Interviewer: The target is a DUF3024 domain-containing protein from Verrucomicrobiota.

Target sequence: MAFTEEEVERILEVLEDEFWSKRRPPLHLRNKVREGQRIENQAVELYFERPAFRKPDTWIEESIVKIRYVRKTNRWKLYWMRADLKWHGYVPYPEAESLSEALAVVQENEYGCFFG

Starting minibinder: MNLTEEQASELMDELRDLLRNGDSPEAKARAREIAEMILEYSKTKDGREFLEYVHPVYDRYVMAALEGQ

Predicted starting complex, target first:
């Protein structure tokens, strides 16, 4: 089941209040790096985007995390992007009970998997 | 190593591309060379600040290149 409009609205509020308020790139750098998100297929993807050096009108995504909601269990699964550019389950903390909990795990970034 | 911000950005793009597309020994050697330059740049205050803000996932690529030896 896709997220409802109400669920998307709530997700956007949580992302703003609990993640981007702390991790959004400084405004003076918006021509070099920006935050981005994609909410679809019962998943929240968070990324940074930046201009390609040789093609500055082309923006590339640098993925941070994918947080997939499993409606049957009411749990959120965490995935991280490795250098092979594939999503991998985040073994240290594979599931969270809420989006807020998942975002806190990402913010902690204990093993440097999400950013740095 | 005295990288400029522009040089660092160019190298990060090359590193990302090498890790996506490069399987040859030459590509791996170049990726490692770049990773070492970026790692050294990250040890300076200005370099670390630039990388953390403008290339916020730089370590993903640096570590992959160094571990792929």
């Amino acid at each position: 089941m896709a997220f409802t409009e109400e669920e998307v609205e709530r997700i956007l509020e949580v992302l703003e209040d609990e993640f981007w308020s702390k991790r959004r790139p400084p405004l003076h750098l918006r021509n070099k790096v920006r935050e981005g998100q994609r909410i679809e297929n019962q998943a929240v993807e968070l990324y940074f985007e930046r201009p390609a050096f040789r093609k500055p009108d082309t923006w590339i995504e640098e993925s941070i995390v994918k947080i997939r909601y499993v409606r049957k269990t009411n749990r959120w699964k965490l995935y991280w992007m490795r250098a092979d550019l594939k999503w991998h389950g985040y073994v240290p903390y594979p599931e969270a009970e809420s989006l807020s909990e998942a975002l806190a795990v990402v913010q902690e970034n204990e093993y440097g998997c999400f950013f740095g | 190593m005295n990288l400029t911000e522009e040089q660092a950005s160019e190298l990060m793009d090359e590193l990302r591309d090498l890790l996506r597309n490069g399987d040859s020994p030459e590509a791996k050697a170049r990726a490692r060379e770049i990773a070492e330059m970026i790692l050294e740049y990250s040890k300076t205050k200005d370099g670390r600040e630039f990388l953390e803000y403008v290339h916020p996932v730089y370590d993903r690529y640096v570590m992959a290149a160094l571990e792929g030896q």

Designer: All structures and binding changes here are computed predictions, not measurements.

Interviewer: The first mutant combines Glu5Lys and Tyr61Leu. Binder Glu5, in helix 1, grazes target Lys32, while Tyr61, in helix 4, rests against target Glu62 and hydrogen-bonds to it. Which way does affinity move?

Designer: Sharply downward in the prediction, with no reliable binding arrangement. Leucine lacks tyrosine's hydroxyl, and Lys5 may repel the target's lysine, so either substitution could contribute. The starting sequence remains the working design.

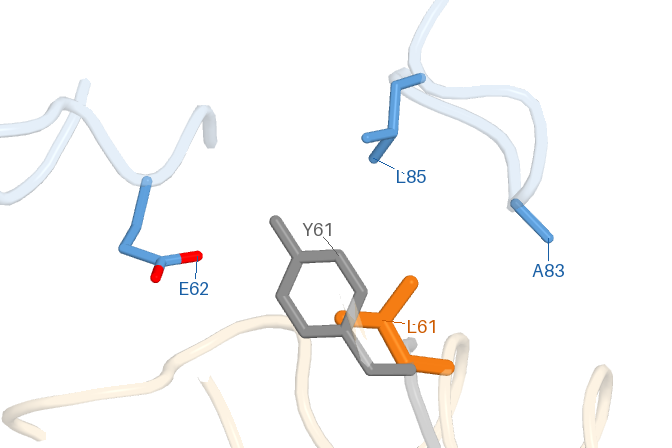
Tyr61Leu beside target Glu62, Ala83 and Leu85, with the old side chain gray, the new one orange and target residues blue. Only one of the repeated predictions is pictured each time, with dashes for its possible hydrogen bonds; a bond that most other predictions lack is treated as absent in the text.

Interviewer: Next come Asp13Glu and Arg60Pro. In helix 1, Asp13 forms a salt bridge with target Arg50 and touches target Phe53, hydrogen-bonding to its backbone. In helix 4, Arg60 hydrogen-bonds to the target backbone at Ser63 and Met81 and lies along Met81, Arg82 and Ala83. Predict the shift.

Designer: Affinity likely drops steeply, and the binder's placement becomes uncertain. Glutamate may be too long for aspartate's contacts, while proline cannot donate arginine's hydrogen bonds and may distort the helix.

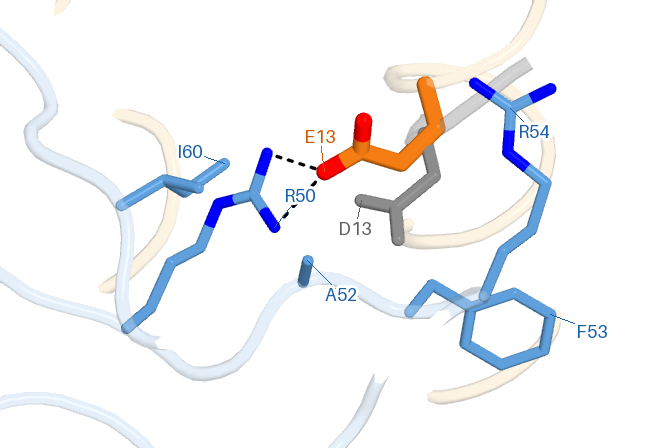
Asp13Glu among target Arg50, Phe53 and Arg54.

Interviewer: Binder Pro56, in a loop, nestles against target Val33 and Phe48. Both it and Tyr58, in helix 4, make backbone hydrogen bonds with target Gly116. Is Pro56Phe with Tyr58Asp an upgrade or a downgrade?

Designer: A large predicted downgrade, without a well-defined complex. Phenylalanine may crowd the site and loosen a loop that proline stiffens, and aspartate may be unwelcome near the target's carboxyl end.

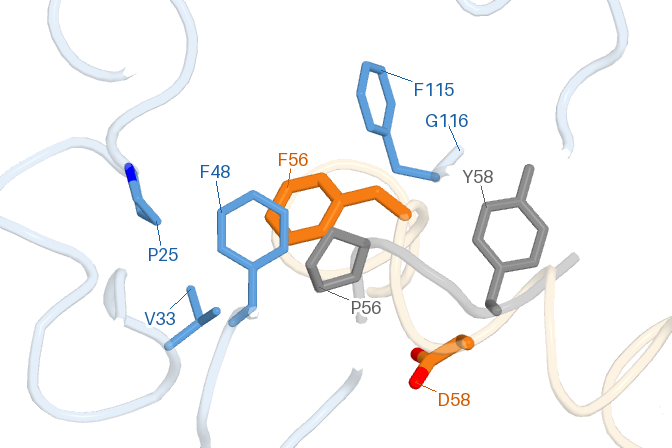
Pro56Phe and Tyr58Asp near target Val33, Phe48 and Gly116.

Interviewer: Arg20, in the binder's first helix, leans on target Leu85. Where does Arg20Val take affinity?

Designer: Upward, by the prediction, so this becomes the working design. Valine keeps the same contact, and a compact nonpolar side chain probably suits the target's leucine better than a long, charged one.

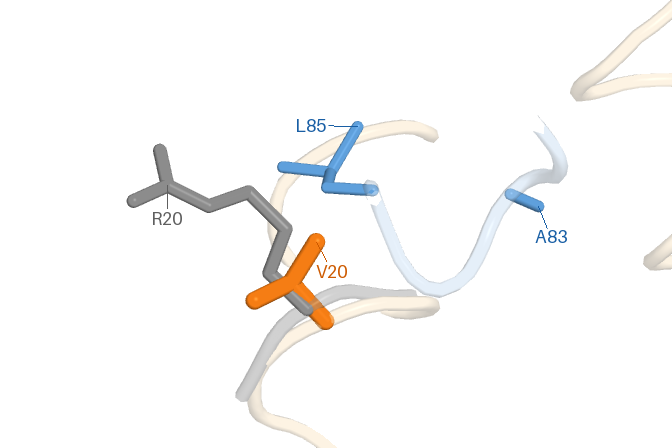
Arg20Val beside target Ala83 and Leu85.

Interviewer: Binder Arg16, also in helix 1, forms a salt bridge with target Glu62 but sits near positively charged target Arg50. Binder Tyr58 lies against target Gly116. Predict the effect of Arg16Leu with Tyr58Ile.

Designer: Affinity likely falls a long way, and no dependable arrangement emerges. Losing the salt bridge may outweigh any relief from repulsion, or branched isoleucine may disturb the backbone pairing with the target's glycine.

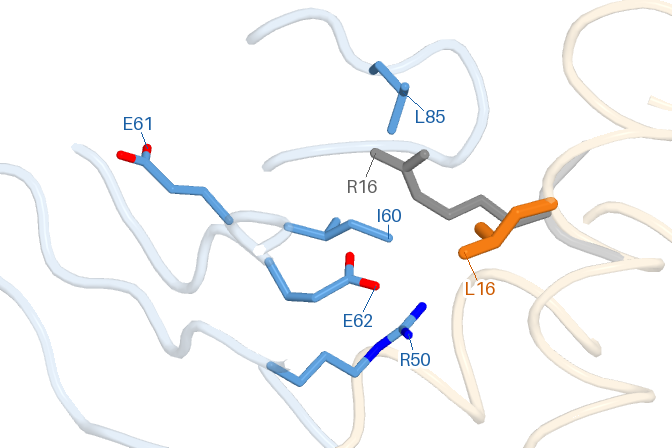
Arg16Leu overlaid on the earlier design's pose, near target Arg50, Ile60 and Glu62.

Interviewer: Binder Val54, in helix 3, touches target Lys32. Is Val54His an upgrade or a downgrade?

Designer: A severe downgrade in predicted binding. Histidine still meets the lysine, while binder Tyr61 stops resting against target Glu62. A polar ring may fit less well here, but these small contact changes don't explain so large a loss.

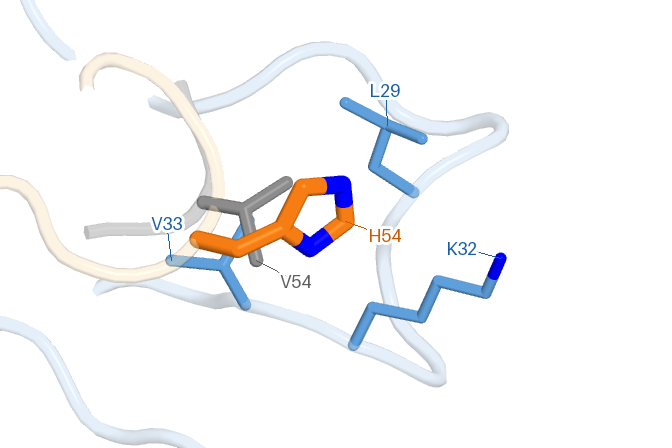
Val54His with target Leu29, Lys32 and Val33.

Interviewer: Binder Ser9, in helix 1, only brushes target Phe53. Which direction does affinity move with Ser9Val?

Designer: Far downward, as modelled, leaving the complex unresolved. A nonpolar group beside an aromatic ring sounds attractive, but valine's branching may crowd this spot or strain the helix. The faint original contact offers no clear explanation.

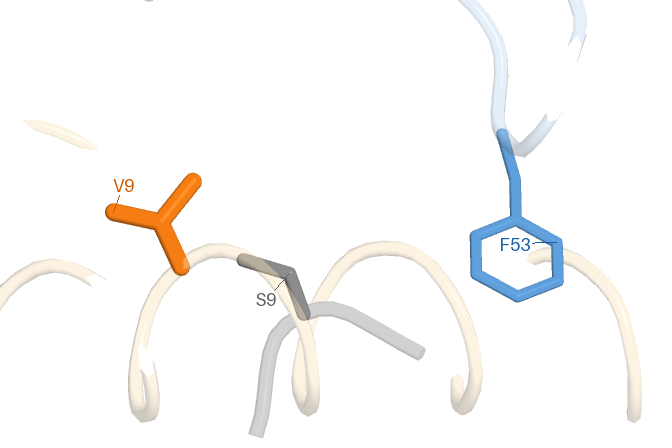
Ser9Val beside target Phe53.

Interviewer: Binder Ala64, in helix 4, just reaches target Ala83. What do you predict for Ala64Arg?

Designer: Affinity likely drops heavily. The arginine now lies against target Arg82 and Ala83, bringing two positive charges together. Their repulsion plausibly costs more than the added contact supplies.

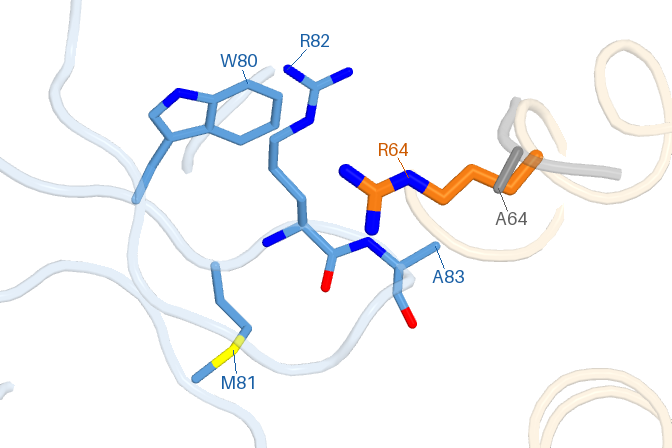
Ala64Arg near target Met81, Arg82 and Ala83.

Interviewer: Now Val54Leu with Arg60Trp. The valine contacts target Lys32, and the arginine bonds to the target backbone at Ser63 and Met81. Upgrade or downgrade?

Designer: A major computed downgrade, with no trustworthy placement. Bulky tryptophan probably cannot reproduce arginine's reach to both backbone sites, though the leucine may share the blame.

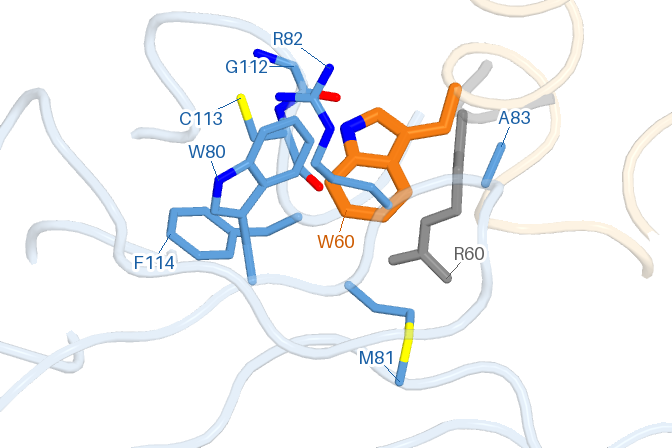
Arg60Trp superimposed on the earlier design's pose, near target Met81, Arg82, Ala83 and Phe114.

Interviewer: Binder Arg16 pairs with target Glu62, and binder Tyr53, in helix 3, covers target Pro26 and Leu29. Which way does affinity go with Arg16Thr and Tyr53Phe?

Designer: Steeply downward in the prediction. Thr16 scarcely reaches target Ile60 and Glu62, and the new phenylalanine keeps only target Leu29. Elsewhere, binder Glu14 and Asp17 gain contact with the target's own Phe53, but binder Asp13 loses its hydrogen bond there, and binder Val20 and Val57 part from target Leu85 and Phe115. The new contacts apparently cannot replace the lost ones.

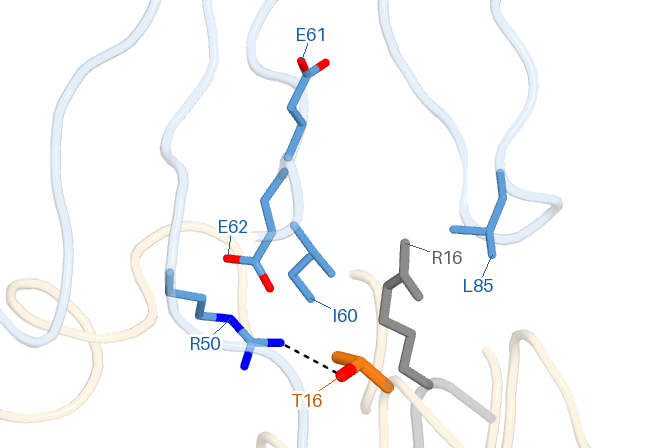
Arg16Thr near target Arg50, Ile60 and Glu62.

Interviewer: Take Tyr53Leu with Tyr58His. The first tyrosine meets target Pro26 and Leu29, and the second pairs its backbone with target Gly116. Predict the direction.

Designer: Upward; affinity likely rises, and both substitutions join Val20 in the working design. Leu53 keeps both nonpolar contacts, while His58 retains the backbone pairing and adds a hydrogen bond to target Gly116. That bond may help, though neither substitution is tested alone. The gain comes despite binder Arg16 losing its salt bridge, and binder Val54 and Tyr61 easing away from target Lys32 and Glu62.

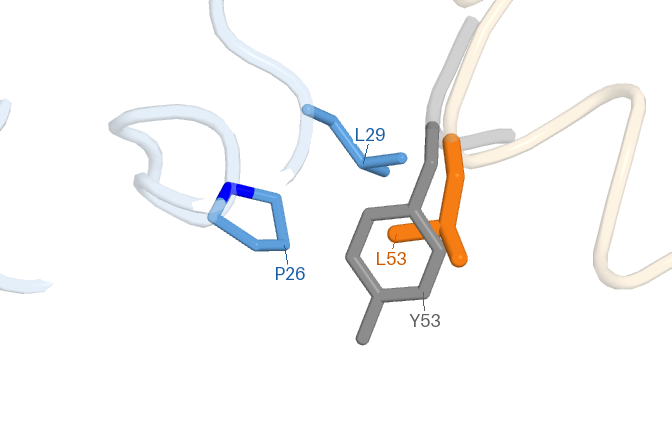
Tyr53Leu beside target Pro26 and Leu29.

Interviewer: Binder Leu53 now sits against target Pro26 and Leu29, and Val57, in the binder's loop, against target Glu62 and Phe115. Is Leu53Tyr with Val57Gly an upgrade or a downgrade?

Designer: A large downgrade is expected, and the binding geometry is uncertain. Earlier designs accommodate tyrosine here, so suspicion falls more on glycine, which removes a nonpolar side chain and may make the loop too flexible.

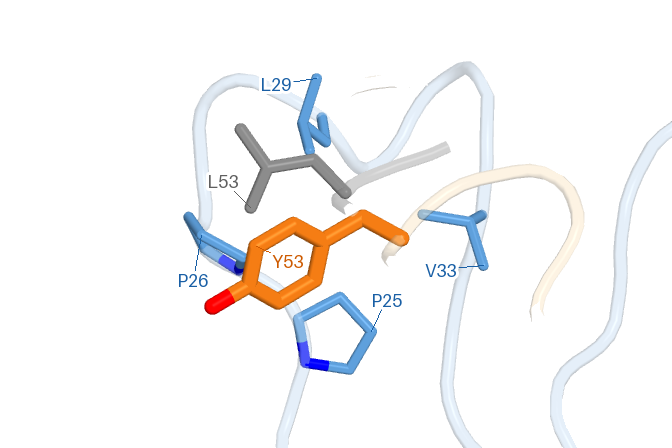
Leu53Tyr among target Pro26, Leu29 and Val33.

Interviewer: Next are Val20Tyr and Pro56Tyr. The valine touches target Leu85, and the proline fits against target Val33 and Phe48. Where does affinity head?

Designer: Strongly downward, as computed, with no convincing complex. Both substitutions put large rings in place of compact side chains, so crowding is plausible, as is losing the loop shape that proline favors.

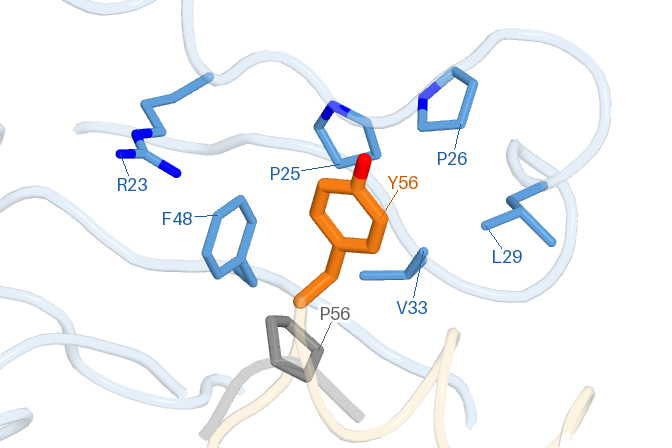
Pro56Tyr near target Pro26, Leu29, Val33 and Phe48.

Interviewer: Binder Arg16 currently rests on target Ile60, near target Arg50. Binder Asp59, in helix 4, touches target Gly116 and shares a backbone hydrogen bond with it. Predict the shift for Arg16Trp with Asp59His.

Designer: Affinity likely falls sharply. Trp16 still meets the isoleucine, and His59 keeps the backbone bond but loses its close fit. Despite some new contacts elsewhere, binder Val57 leaves target Phe115, and binder Arg60 leaves target Arg82 and Ala83. The bulkier rings may displace these neighboring parts of the interface.

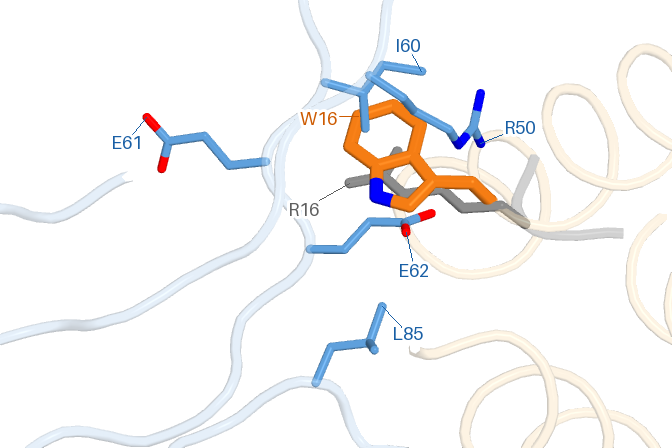
Arg16Trp with target Arg50, Ile60 and Glu62.

Interviewer: Consider Pro56Ile with Tyr61Gly. The proline contacts target Val33, Phe48 and Gly116, and the tyrosine hydrogen-bonds to target Glu62. Upgrade or downgrade?

Designer: A steep predicted downgrade, without a settled binding position. Isoleucine is nonpolar but lacks proline's backbone constraint, while glycine removes the hydrogen-bonding side chain and may weaken helix 4.

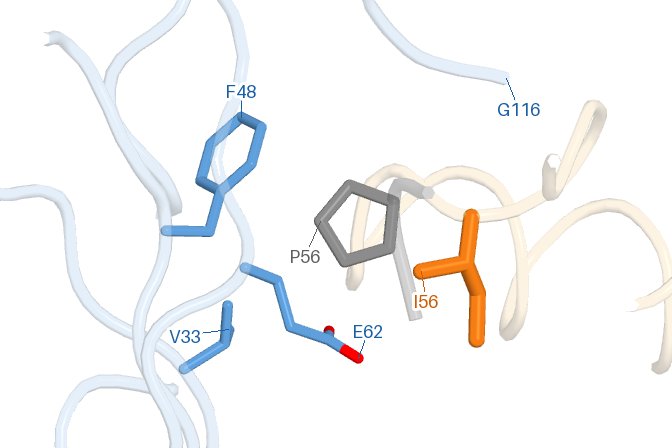
Pro56Ile laid over the earlier design's pose, near target Val33, Phe48 and Gly116.

Interviewer: In the binder's first helix, Glu6 lies against target Phe53, and Leu19 skims target Ala83. Which way does affinity move with Glu6Asp and Leu19Val?

Designer: Upward in the prediction, and both enter the working design. Each shorter side chain keeps much the same contact. Meanwhile, binder Arg16 regains its salt bridge with target Glu62, and binder Tyr61 reaches target Ala83. The binder may seat itself better, but neither substitution can be credited separately.

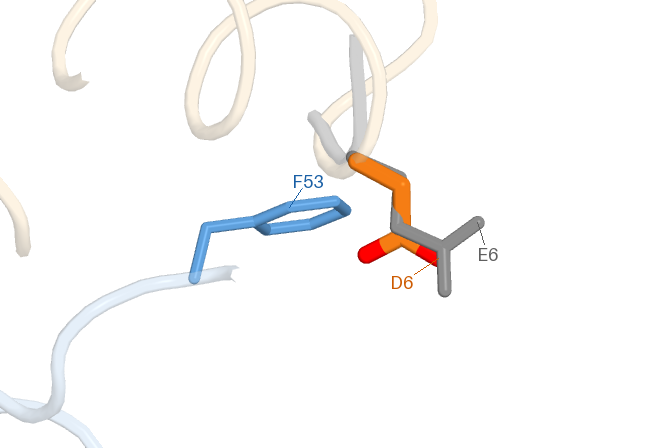
Glu6Asp beside target Phe53.

Interviewer: Binder Arg16 now has that salt bridge and touches target Ile60, while binder Val20 meets target Leu85. Predict the result of Arg16Val with Val20Ser.

Designer: Affinity likely drops a great deal, and the binder cannot be placed reliably. Valine cannot pair with glutamate, and polar serine offers leucine little nonpolar surface, so both may contribute.

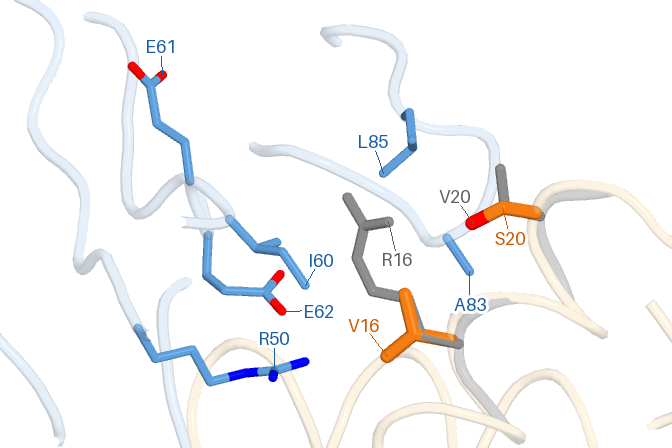
Arg16Val and Val20Ser overlaid on the earlier design's pose, near target Ile60, Glu62 and Leu85.

Interviewer: Binder Leu53 contacts target Pro26 and Leu29, whereas Gln69, at the binder's tail, has no consistent partner. Is Leu53Thr with Gln69Val an upgrade or a downgrade?

Designer: A large modelled downgrade, with no clear bound arrangement. Threonine may be too short and polar for that nonpolar patch, although an effect from the tail cannot be excluded.

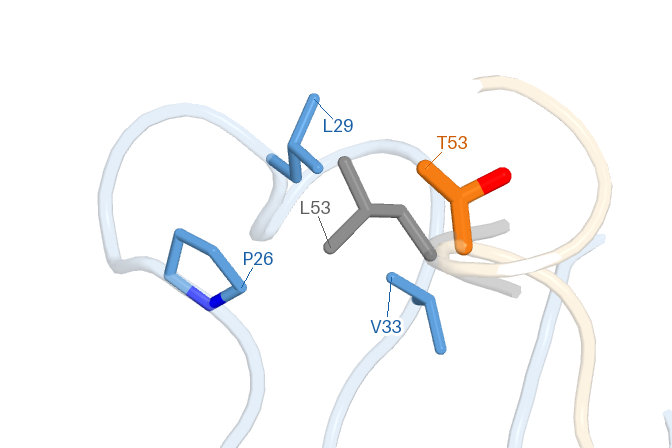
Leu53Thr superimposed on the earlier design's pose, near target Pro26, Leu29 and Val33.

Interviewer: Which design comes out best overall?

Designer: The one carrying Glu6Asp, Leu19Val, Arg20Val, Tyr53Leu and Tyr58His. It ranks far above the start in predicted binding, and its interface is modelled with confidence.

Final sequence: MNLTEDQASELMDELRDLVVNGDSPEAKARAREIAEMILEYSKTKDGREFLELVHPVHDRYVMAALEGQ

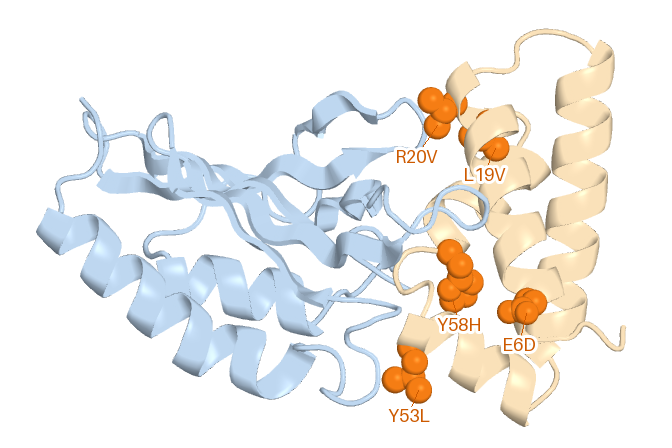
The whole final complex, with the target pale blue, the binder pale orange and side chains that differ from the start as orange spheres.

Interviewer: What does this target want from a binder?

Designer: The predictions favor a binder whose backbone hydrogen-bonds to target Gly116 at positions 56, 58 and 59, with His58 adding another bond. In that stretch, they favor rigid Pro56 against target Val33 and Phe48, and nonpolar Val57 against target Phe115. Just beyond, Arg60 supplies a long hydrogen-bond donor for the target backbone at Ser63 and Met81, and Tyr61 offers a hydroxyl to target Glu62.

Along helix 1, they favor complementary charges, with Asp13 facing target Arg50 and Arg16 facing target Glu62, while binder Asp6, Ser9, Glu10 and Asp13 cradle target Phe53. Modest nonpolar side chains suit the other patches: Val20 for target Leu85, and Leu53 for target Pro26 and Leu29.

The predictions disfavor valine at binder position 9, histidine at 54 and arginine at 64, the last beside target Arg82. Every mutant replacing binder Arg16, Pro56 or Arg60 also fares far worse. Each of those carries a second substitution, so the individual costs are uncertain, but the predictions favor keeping all three.